# Editing an antibody Fv against a Bacillaceae glutaredoxin family protein

Target, the glutaredoxin family protein: MTKITIFTQTGCYPCIVLKHWLQQEKIDFVEKNITEDEQALEEFKELNLEFTPVSYIEHKGVKHQVLGISQKKFSNILSS

Starting Fv: VH: EVQLVESGGGLIQPGGSLRLSCAASGFTLSDYFMSWVRQAPGKGLEWVSVINYGGNAHYADSVKGRFTISRDNSKNTLYLQMSSLRAEDTAVYYCARGTGPKFDYWGQGTMVTVSS VL: DIQMTQSPFTLSASVGDRVTITCRASQSVYNYLNWYQQKPGKAPKLLIYAASSLYSGVPSRFSGSESGTDFTLTISSLQPEDFATYYCQQIYFLPLTFGQGTKVEIK

A model of the two together, with the target as the first chain:
């Protein structure tokens, strides 16, 4: 079971790049847009995050964090 | 070999319409973000528009409502439909391929002149 | 919009000089900053992406660095083919704005 959550902002170009790559690869994800969703912003602050995108991937019971748009890190995690 | 070739530029009167084409070879255009960037004579570069693989587009404020970026996957060609043209739209128009955080391949540009 | 302020606008240099071009962002763009070279009548050519990553095929005399919102392109020893105009571009927030350019001319 794989769960992917990404933190984004409106107007964030790397966020747009990441979302569209995930969609092209048919990888499901939940978006937490910190511009449009106050609860997402509060979670972002509680996690002490400073920029977007940041991805949280739970794959085969293991939790991972990917900063930025590293497609290589995503692929390595999902292939494990 | 990756190539981008723009065409369709020319002289047009203010208020006119023009469609630019960017023929892509060496890659499948719909697998990449594609951008238009323009440069007025003697001036710097100005980003105009980007389209993603899903067909969603974003525009600079200066062209919103007047320009439409699109593509034809069967022809592997990017388009910029320009309408309500103004003198300040006079520029060389480049198409560029986006690969993650970089615009790594550019065409040689096509000149659009908007003059009465 | 994020403003990119490039300096100097024009720079005169000799072959062999160390050349430094600065670009300042009006707000944080992290490392989402590219550098391009453009020669007259030619398309821009990518030099540096992610603020400091050298693009494939670009000579190692080119380097990029960042400090906060200040970004620097350095040419360690200027070559005849390096006389050109250089642009920074932020790609963190739409619209994807460029600096106004720095023309490097022969002294």
């Amino acid at each position: 079971m794989t769960k992917i959550t990404i933190f984004t902002q409106t107007g964030c170009y790397p966020c747009i790049v990441l979302k569209h790559w995930l969609q092209q690869e048919k990888i499901d994800f939940v978006e937490k847009n910190i511009t449009e969703d106050e609860q997402a912003l509060e979670e972002f602050k509680e996690l002490n995050l400073e920029f977007t995108p940041v991805s949280y991937i739970e794959h085969k019971g293991v939790k991972h964090q990917v900063l930025g748009i590293s497609q290589k890190k995503f692929s390595n995690i999902l292939s494990s | 070999e990756v190539q981008l070739v723009e065409s369709g530029g020319g002289l047009i009167q203010p208020g006119g319409s023009l469609r630019l084409s960017c023929a892509a070879s060496g890659f499948t255009l719909s697998d990449y973000f594609m951008s238009w960037v323009r440069q007025a004579p003697g001036k710097g570069l100005e980003w105009v528009s980007v389209i993603n693989y899903g067909g969603n587009a974003h525009y600079a404020d200066s062209v919103k409502g007047r320009f439409t970026i699109s593509r034809d996957n069967s022809k592997n060609t990017l388009y910029l439909q320009m309408s309500s043209l103004r003198a300040e739209d006079t520029a060389v128009y480049y198409c560029a391929r986006g690969t993650g955080p970089k615009f790594d391949y550019w065409g040689q540009g096509t000149m659009v002149t908007v003059s009465s | 919009d994020i403003q990119m302020t490039q300096s100097p606008f024009t720079l005169s240099a000799s072959v062999g000089d160390r050349v430094t071009i600065t670009c300042r962002a009006s707000q944080s763009v992290y490392n989402y900053l590219n550098w391009y070279q453009q020669k007259p009548g030619k398309a821009p050519k990518l030099l540096i992406y992610a603020a400091s990553s050298l693009y494939s095929g670009v000579p190692s005399r080119f380097s990029g660095s960042e400090s906060g919102t200040d970004f620097t392109l350095t040419i360690s020893s200027l070559q005849p083919e390096d006389f050109a105009t250089y642009y920074c571009q932020q790609i963190y927030f739409l619209p994807l704005t460029f600096g106004q350019g720095t023309k490097v001319e022969i002294k």

Binder residues carry the prefix HC (heavy chain) or LC (light chain) and are numbered sequentially along each chain, not by an antibody scheme. Unprefixed residues belong to the target. All structures were modelled, and all effects on binding were predicted from those models rather than measured.

The site centred on a helix bearing Y13, P14, I16, V17, H20 and Q24, with loops alongside. The heavy chain lay along this helix and also reached loop residue I69. The light chain covered Y13, P14 and the loops around G11 and F51, forming backbone hydrogen bonds with G11 and Y13. Each variant was compared with its parent, the best design up to that point.

## HC G100S/LC L94G

HC G100, in CDR-H3, grazed Y13 and V17, while LC L94, in CDR-L3, made the backbone hydrogen bond with G11. When both edits were applied, predicted binding weakened, and the parent was kept.

The serine rested against V17, but the new glycine lost the G11 bond, and several heavy-chain contacts along the helix shifted. Glycine may have made CDR-L3 too flexible, although neither edit was tested alone.

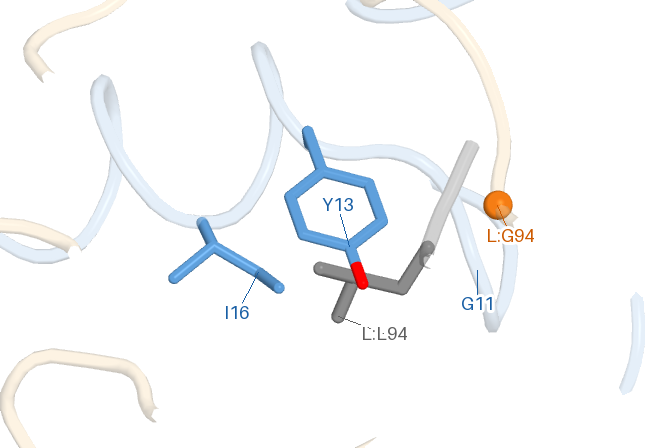
LC L94G beside G11, Y13 and I16, with the old side chain gray, the new residue orange and target residues blue. The close-ups each come from a single predicted structure, whose polar contacts are dashed; a bond that most other predictions lack is treated as absent in the text.

## LC Y92F

LC Y92, in CDR-L3, touched P14, paired backbones with Y13 and hydrogen-bonded to the T52 backbone. With phenylalanine there, the Fv was expected to bind as before, so the parent stayed.

Removing the hydroxyl cost only the T52 bond. That bond was probably worth little, as often happens when water can satisfy the same groups.

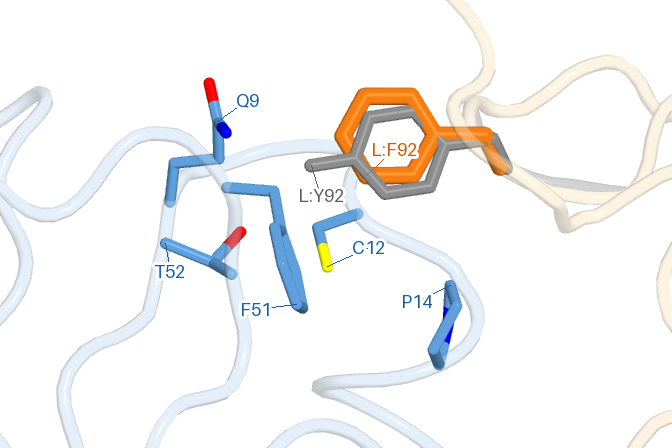
LC Y92F among Q9, C12, P14, F51 and T52.

## HC N56G

HC N56, in CDR-H2, had no lasting contact with the target. The edit was predicted to leave binding unchanged and was dropped. Glycine made no lasting contact either, suggesting that this side chain contributed little.

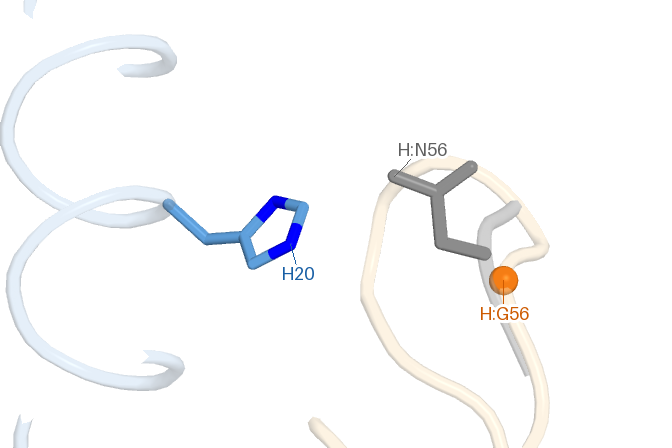
HC N56G shown with H20.

## HC D31N/HC P101Y

HC D31, in CDR-H1, brushed Q24, and HC P101, in CDR-H3, lay against I69. The prediction for the pair: no change in binding. Neither edit was kept.

Both new residues repeated the old contacts, and LC I91 came against Y13. Removing a peripheral charge and adding an aromatic ring apparently offered no net advantage.

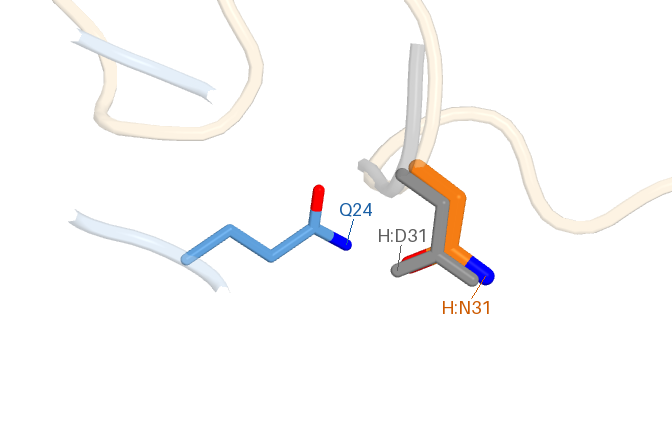
HC D31N beside Q24.

## HC H58Y

HC H58, in CDR-H2, leaned on I16. The computed verdict on tyrosine was beneficial, and this variant became the parent.

Tyrosine also met I16; elsewhere, LC Y92 gained contact with F51 and LC F93 lost C12. The larger, less polar ring probably covered the hydrophobic isoleucine better than histidine had.

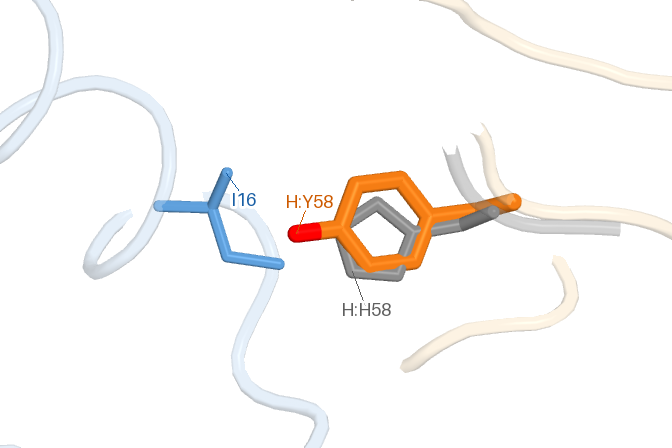
HC H58Y beside I16.

## HC Y53F

In this parent, HC Y53 of CDR-H2 lay against H20 and Q24 and hydrogen-bonded to the Q24 backbone. The variant was predicted to bind about equally and was set aside.

Phenylalanine held on to H20 but gave up Q24, suggesting that the contacts at this end of the site were dispensable.

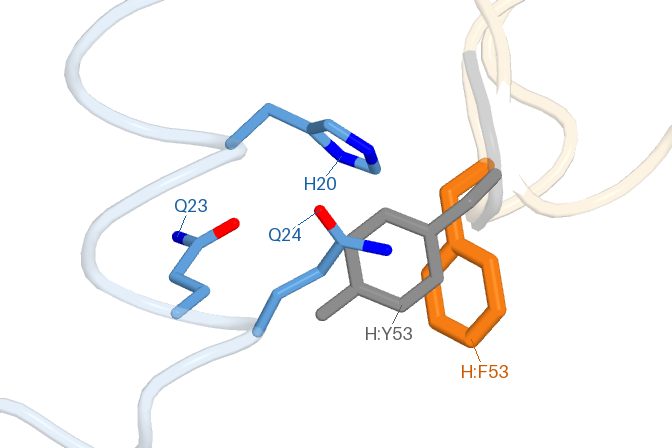
HC Y53F with H20, Q23 and Q24.

## HC Y58F/LC F93Y

HC Y58 covered I16, and LC F93, in CDR-L3, sat against loop residues Q9 and G11. When these edits were applied, modelled binding weakened, so the parent stood.

HC F58 still met I16, but LC Y93 only skimmed its loop. LC Y92 lost F51, and new hydrogen bonds to E50 and T52 did not compensate. An added hydroxyl may have fitted poorly against the loop, though the one removed from HC Y58 could also have mattered.

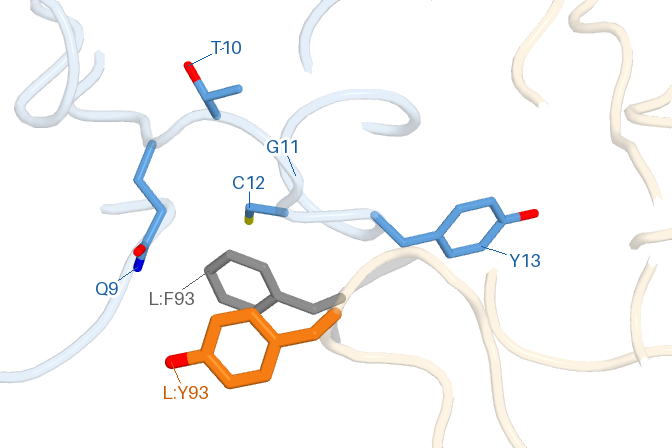
LC F93Y beside the target segment from Q9 to Y13.

## HC P101T/LC F93M

HC P101 touched I69, and LC F93 touched Q9 and G11. Once threonine and methionine replaced them, the Fv was predicted to bind more tightly, and both were carried forward.

Threonine traded I69 for Y13 and P14, while methionine kept the loop contacts and added C12. A flexible chain may have followed the loop better than a rigid ring, and threonine may have helped enclose the start of the helix. Their contributions could not be separated.

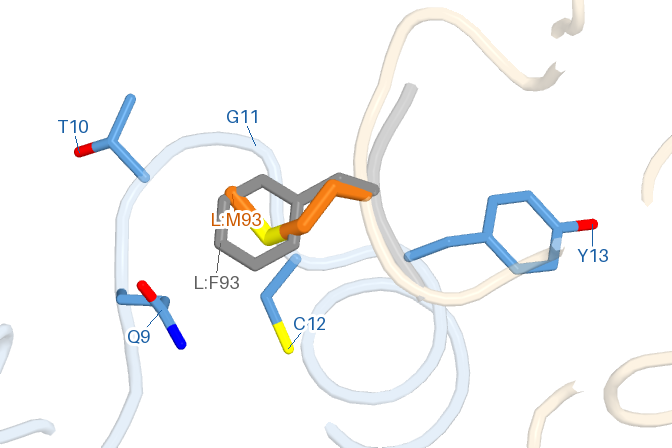
LC F93M with Q9, T10, G11, C12 and Y13.

## LC Y32N

LC Y32, in CDR-L1, rested on P14. Asparagine was predicted to leave binding unchanged and was not adopted.

The shorter side chain hardly reached P14. Meanwhile, HC N52 gained a hydrogen bond to H20, and HC F103 replaced LC I91 against Y13. These adjustments may have offset a small local loss.

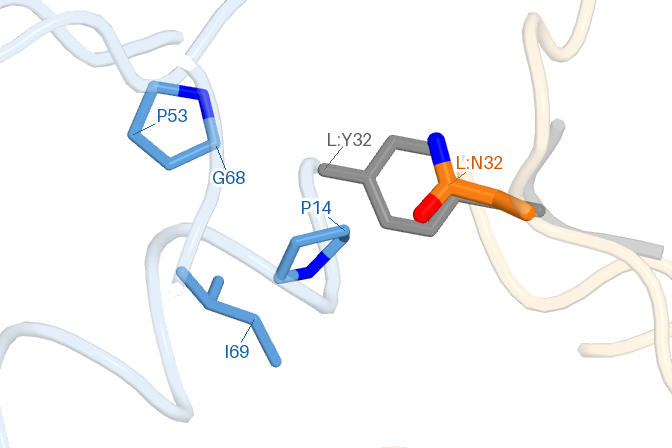
LC Y32N with P14, P53, G68 and I69.

## LC L94Q

LC L94 now nestled against G11 as well as bonding to its backbone. The prediction for glutamine: a worse binder. Leucine stayed.

The backbone bond survived, but the close packing with G11 did not, and HC F103 again replaced LC I91 at Y13. The position therefore seemed to need more than its backbone bond, plausibly the nonpolar bulk that the earlier glycine also lacked.

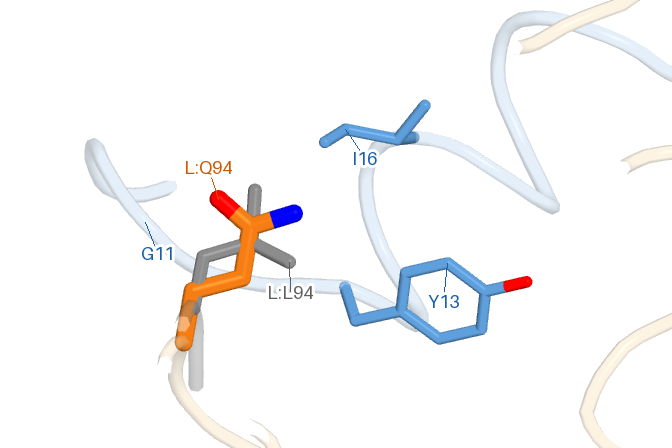
LC L94Q beside G11, Y13 and I16.

## HC G100K/LC I91V

HC G100 made only glancing contact with Y13, V17 and I69, while LC I91, in CDR-L3, pressed against Y13. The pair was computed to be beneficial, giving a new parent.

Lysine reached I69 and Q71. The smaller valine just brushed Y13 and P14, and HC F103 came against Y13. Lysine's long hydrocarbon stem probably supplied packing that glycine could not, and no salt bridge appeared. The gain could be assigned only to the pair.

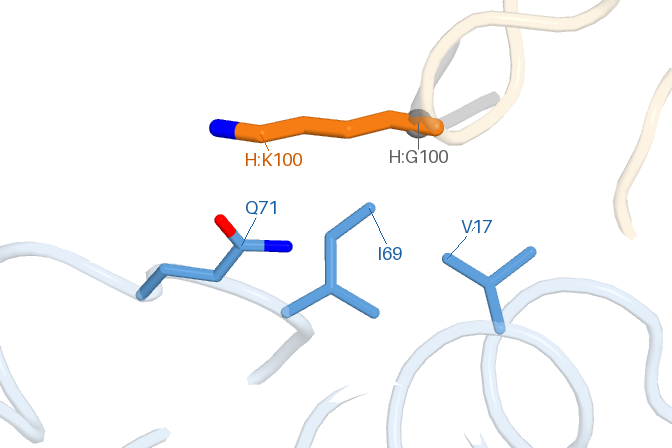
HC G100K with V17, I69 and Q71.

## HC N52S

HC N52, in CDR-H2, scarcely reached H20 in this parent. The serine variant was expected to bind about equally and was not kept.

Serine settled against H20, which also gained contact with HC N56 and a hydrogen bond from HC Y58, while HC Y53 reached W21. The light chain, however, lost packing at F51 and G11, so gains and losses may have cancelled.

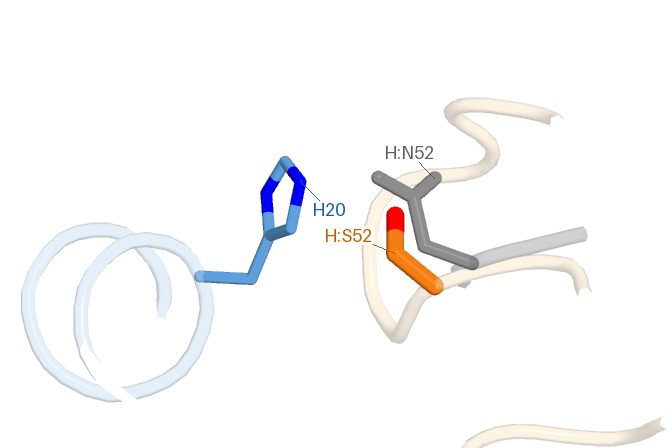
HC N52S beside H20.

## HC N52P

The same HC N52, with its faint H20 contact, was next changed to proline. With this edit applied, predicted binding strengthened, and the variant became the parent.

Proline sat against H20, LC L94 reached I16, and LC Y30 bonded to the E50 backbone, while LC S28 and LC Y92 lost F51. Serine had also met H20, so that contact alone was an unlikely explanation. Proline's ring may have offered more nonpolar surface or held CDR-H2 in a favorable shape.

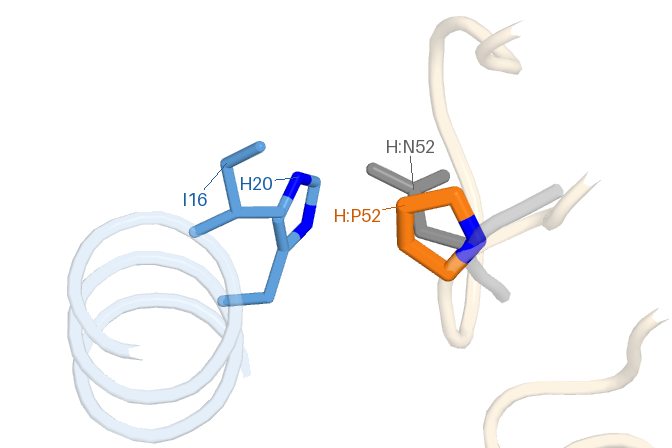
HC N52P with I16 and H20.

## LC Y32L

LC Y32 still lay on P14. With leucine in its place, the Fv was modelled as binding much as before, and tyrosine was retained.

Leucine preserved the P14 contact. Together with the asparagine variant, this suggested that an aromatic ring was unnecessary here.

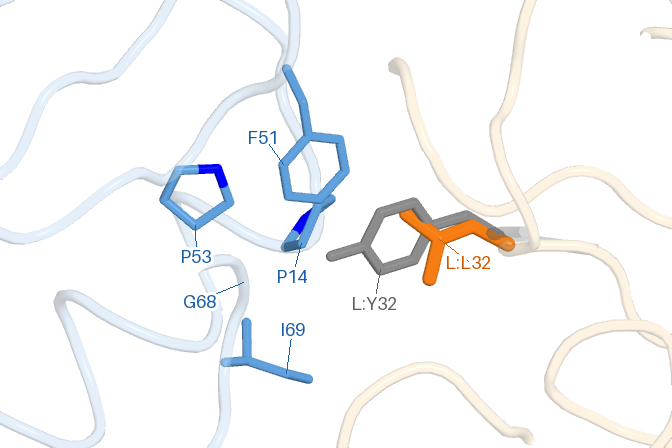
LC Y32L among P14, F51, P53, G68 and I69.

## HC Y53L/LC Y92F

HC Y53 contacted H20 and Q24. LC Y92 touched P14 and hydrogen-bonded to Q9 and the backbones of Y13 and T52. The pair was predicted to leave binding unchanged, so the parent remained.

Leucine kept both helix contacts. Phenylalanine kept P14 and the Y13 bond but lost the bonds to Q9 and T52, and LC L94 slipped off I16. As in the single edits at these positions, the tyrosine hydroxyls appeared expendable.

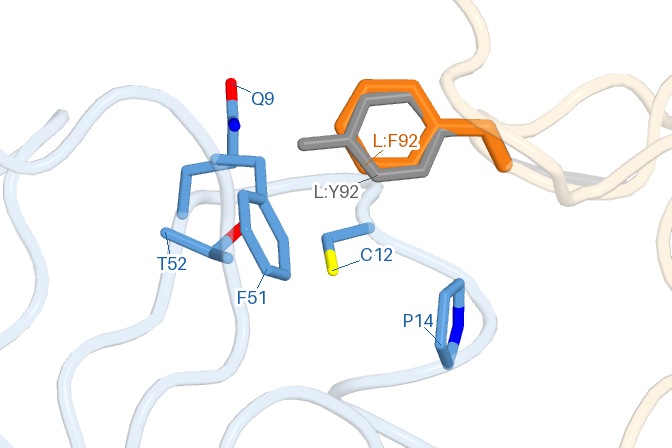
LC Y92F with Q9, C12, P14, F51 and T52.

## The resulting design

The best design overall: VH: EVQLVESGGGLIQPGGSLRLSCAASGFTLSDYFMSWVRQAPGKGLEWVSVIPYGGNAYYADSVKGRFTISRDNSKNTLYLQMSSLRAEDTAVYYCARGTKTKFDYWGQGTMVTVSS VL: DIQMTQSPFTLSASVGDRVTITCRASQSVYNYLNWYQQKPGKAPKLLIYAASSLYSGVPSRFSGSESGTDFTLTISSLQPEDFATYYCQQVYMLPLTFGQGTKVEIK

It carried HC N52P/H58Y/G100K/P101T and LC I91V/F93M. It was predicted to bind far better than the starting Fv, and its interface was modelled with confidence.

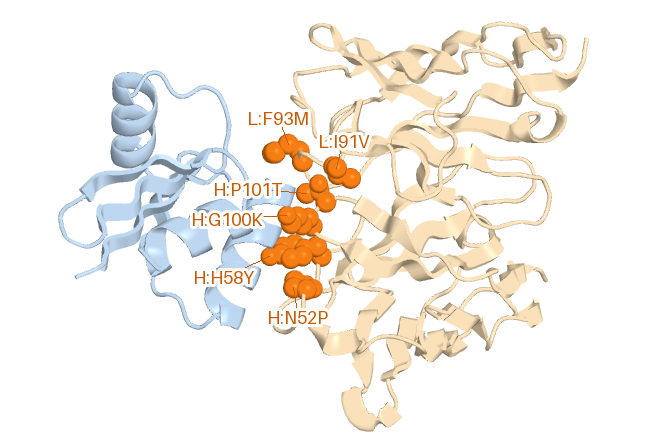
The final complex, with the target pale blue, the binder pale orange and side chains that differ from the start as orange spheres.

## What the target wanted from a binder

The predictions favored largely nonpolar cover along the helix. HC F33 spanned Y13, I16, V17 and H20, while HC V50, HC F103 and LC L96 surrounded Y13, though none of these was varied. The gains traceable to single edits were tyrosine at HC 58, over I16, and proline at HC 52, against H20.

At the G11 loop, the models favored leucine at LC 94, with the CDR-L3 backbone bonds to G11 and Y13 intact. Flexible methionine at LC 93 with threonine at HC 101, and long lysine at HC 100 with smaller valine at LC 91, were supported only as pairs.

LC 32, HC 53, HC 56 and the LC Y92 hydroxyl tolerated change without predicted gain. The predictions argued against polar glutamine at LC 94 and, less certainly because they came with other edits, against glycine there or tyrosine at LC 93.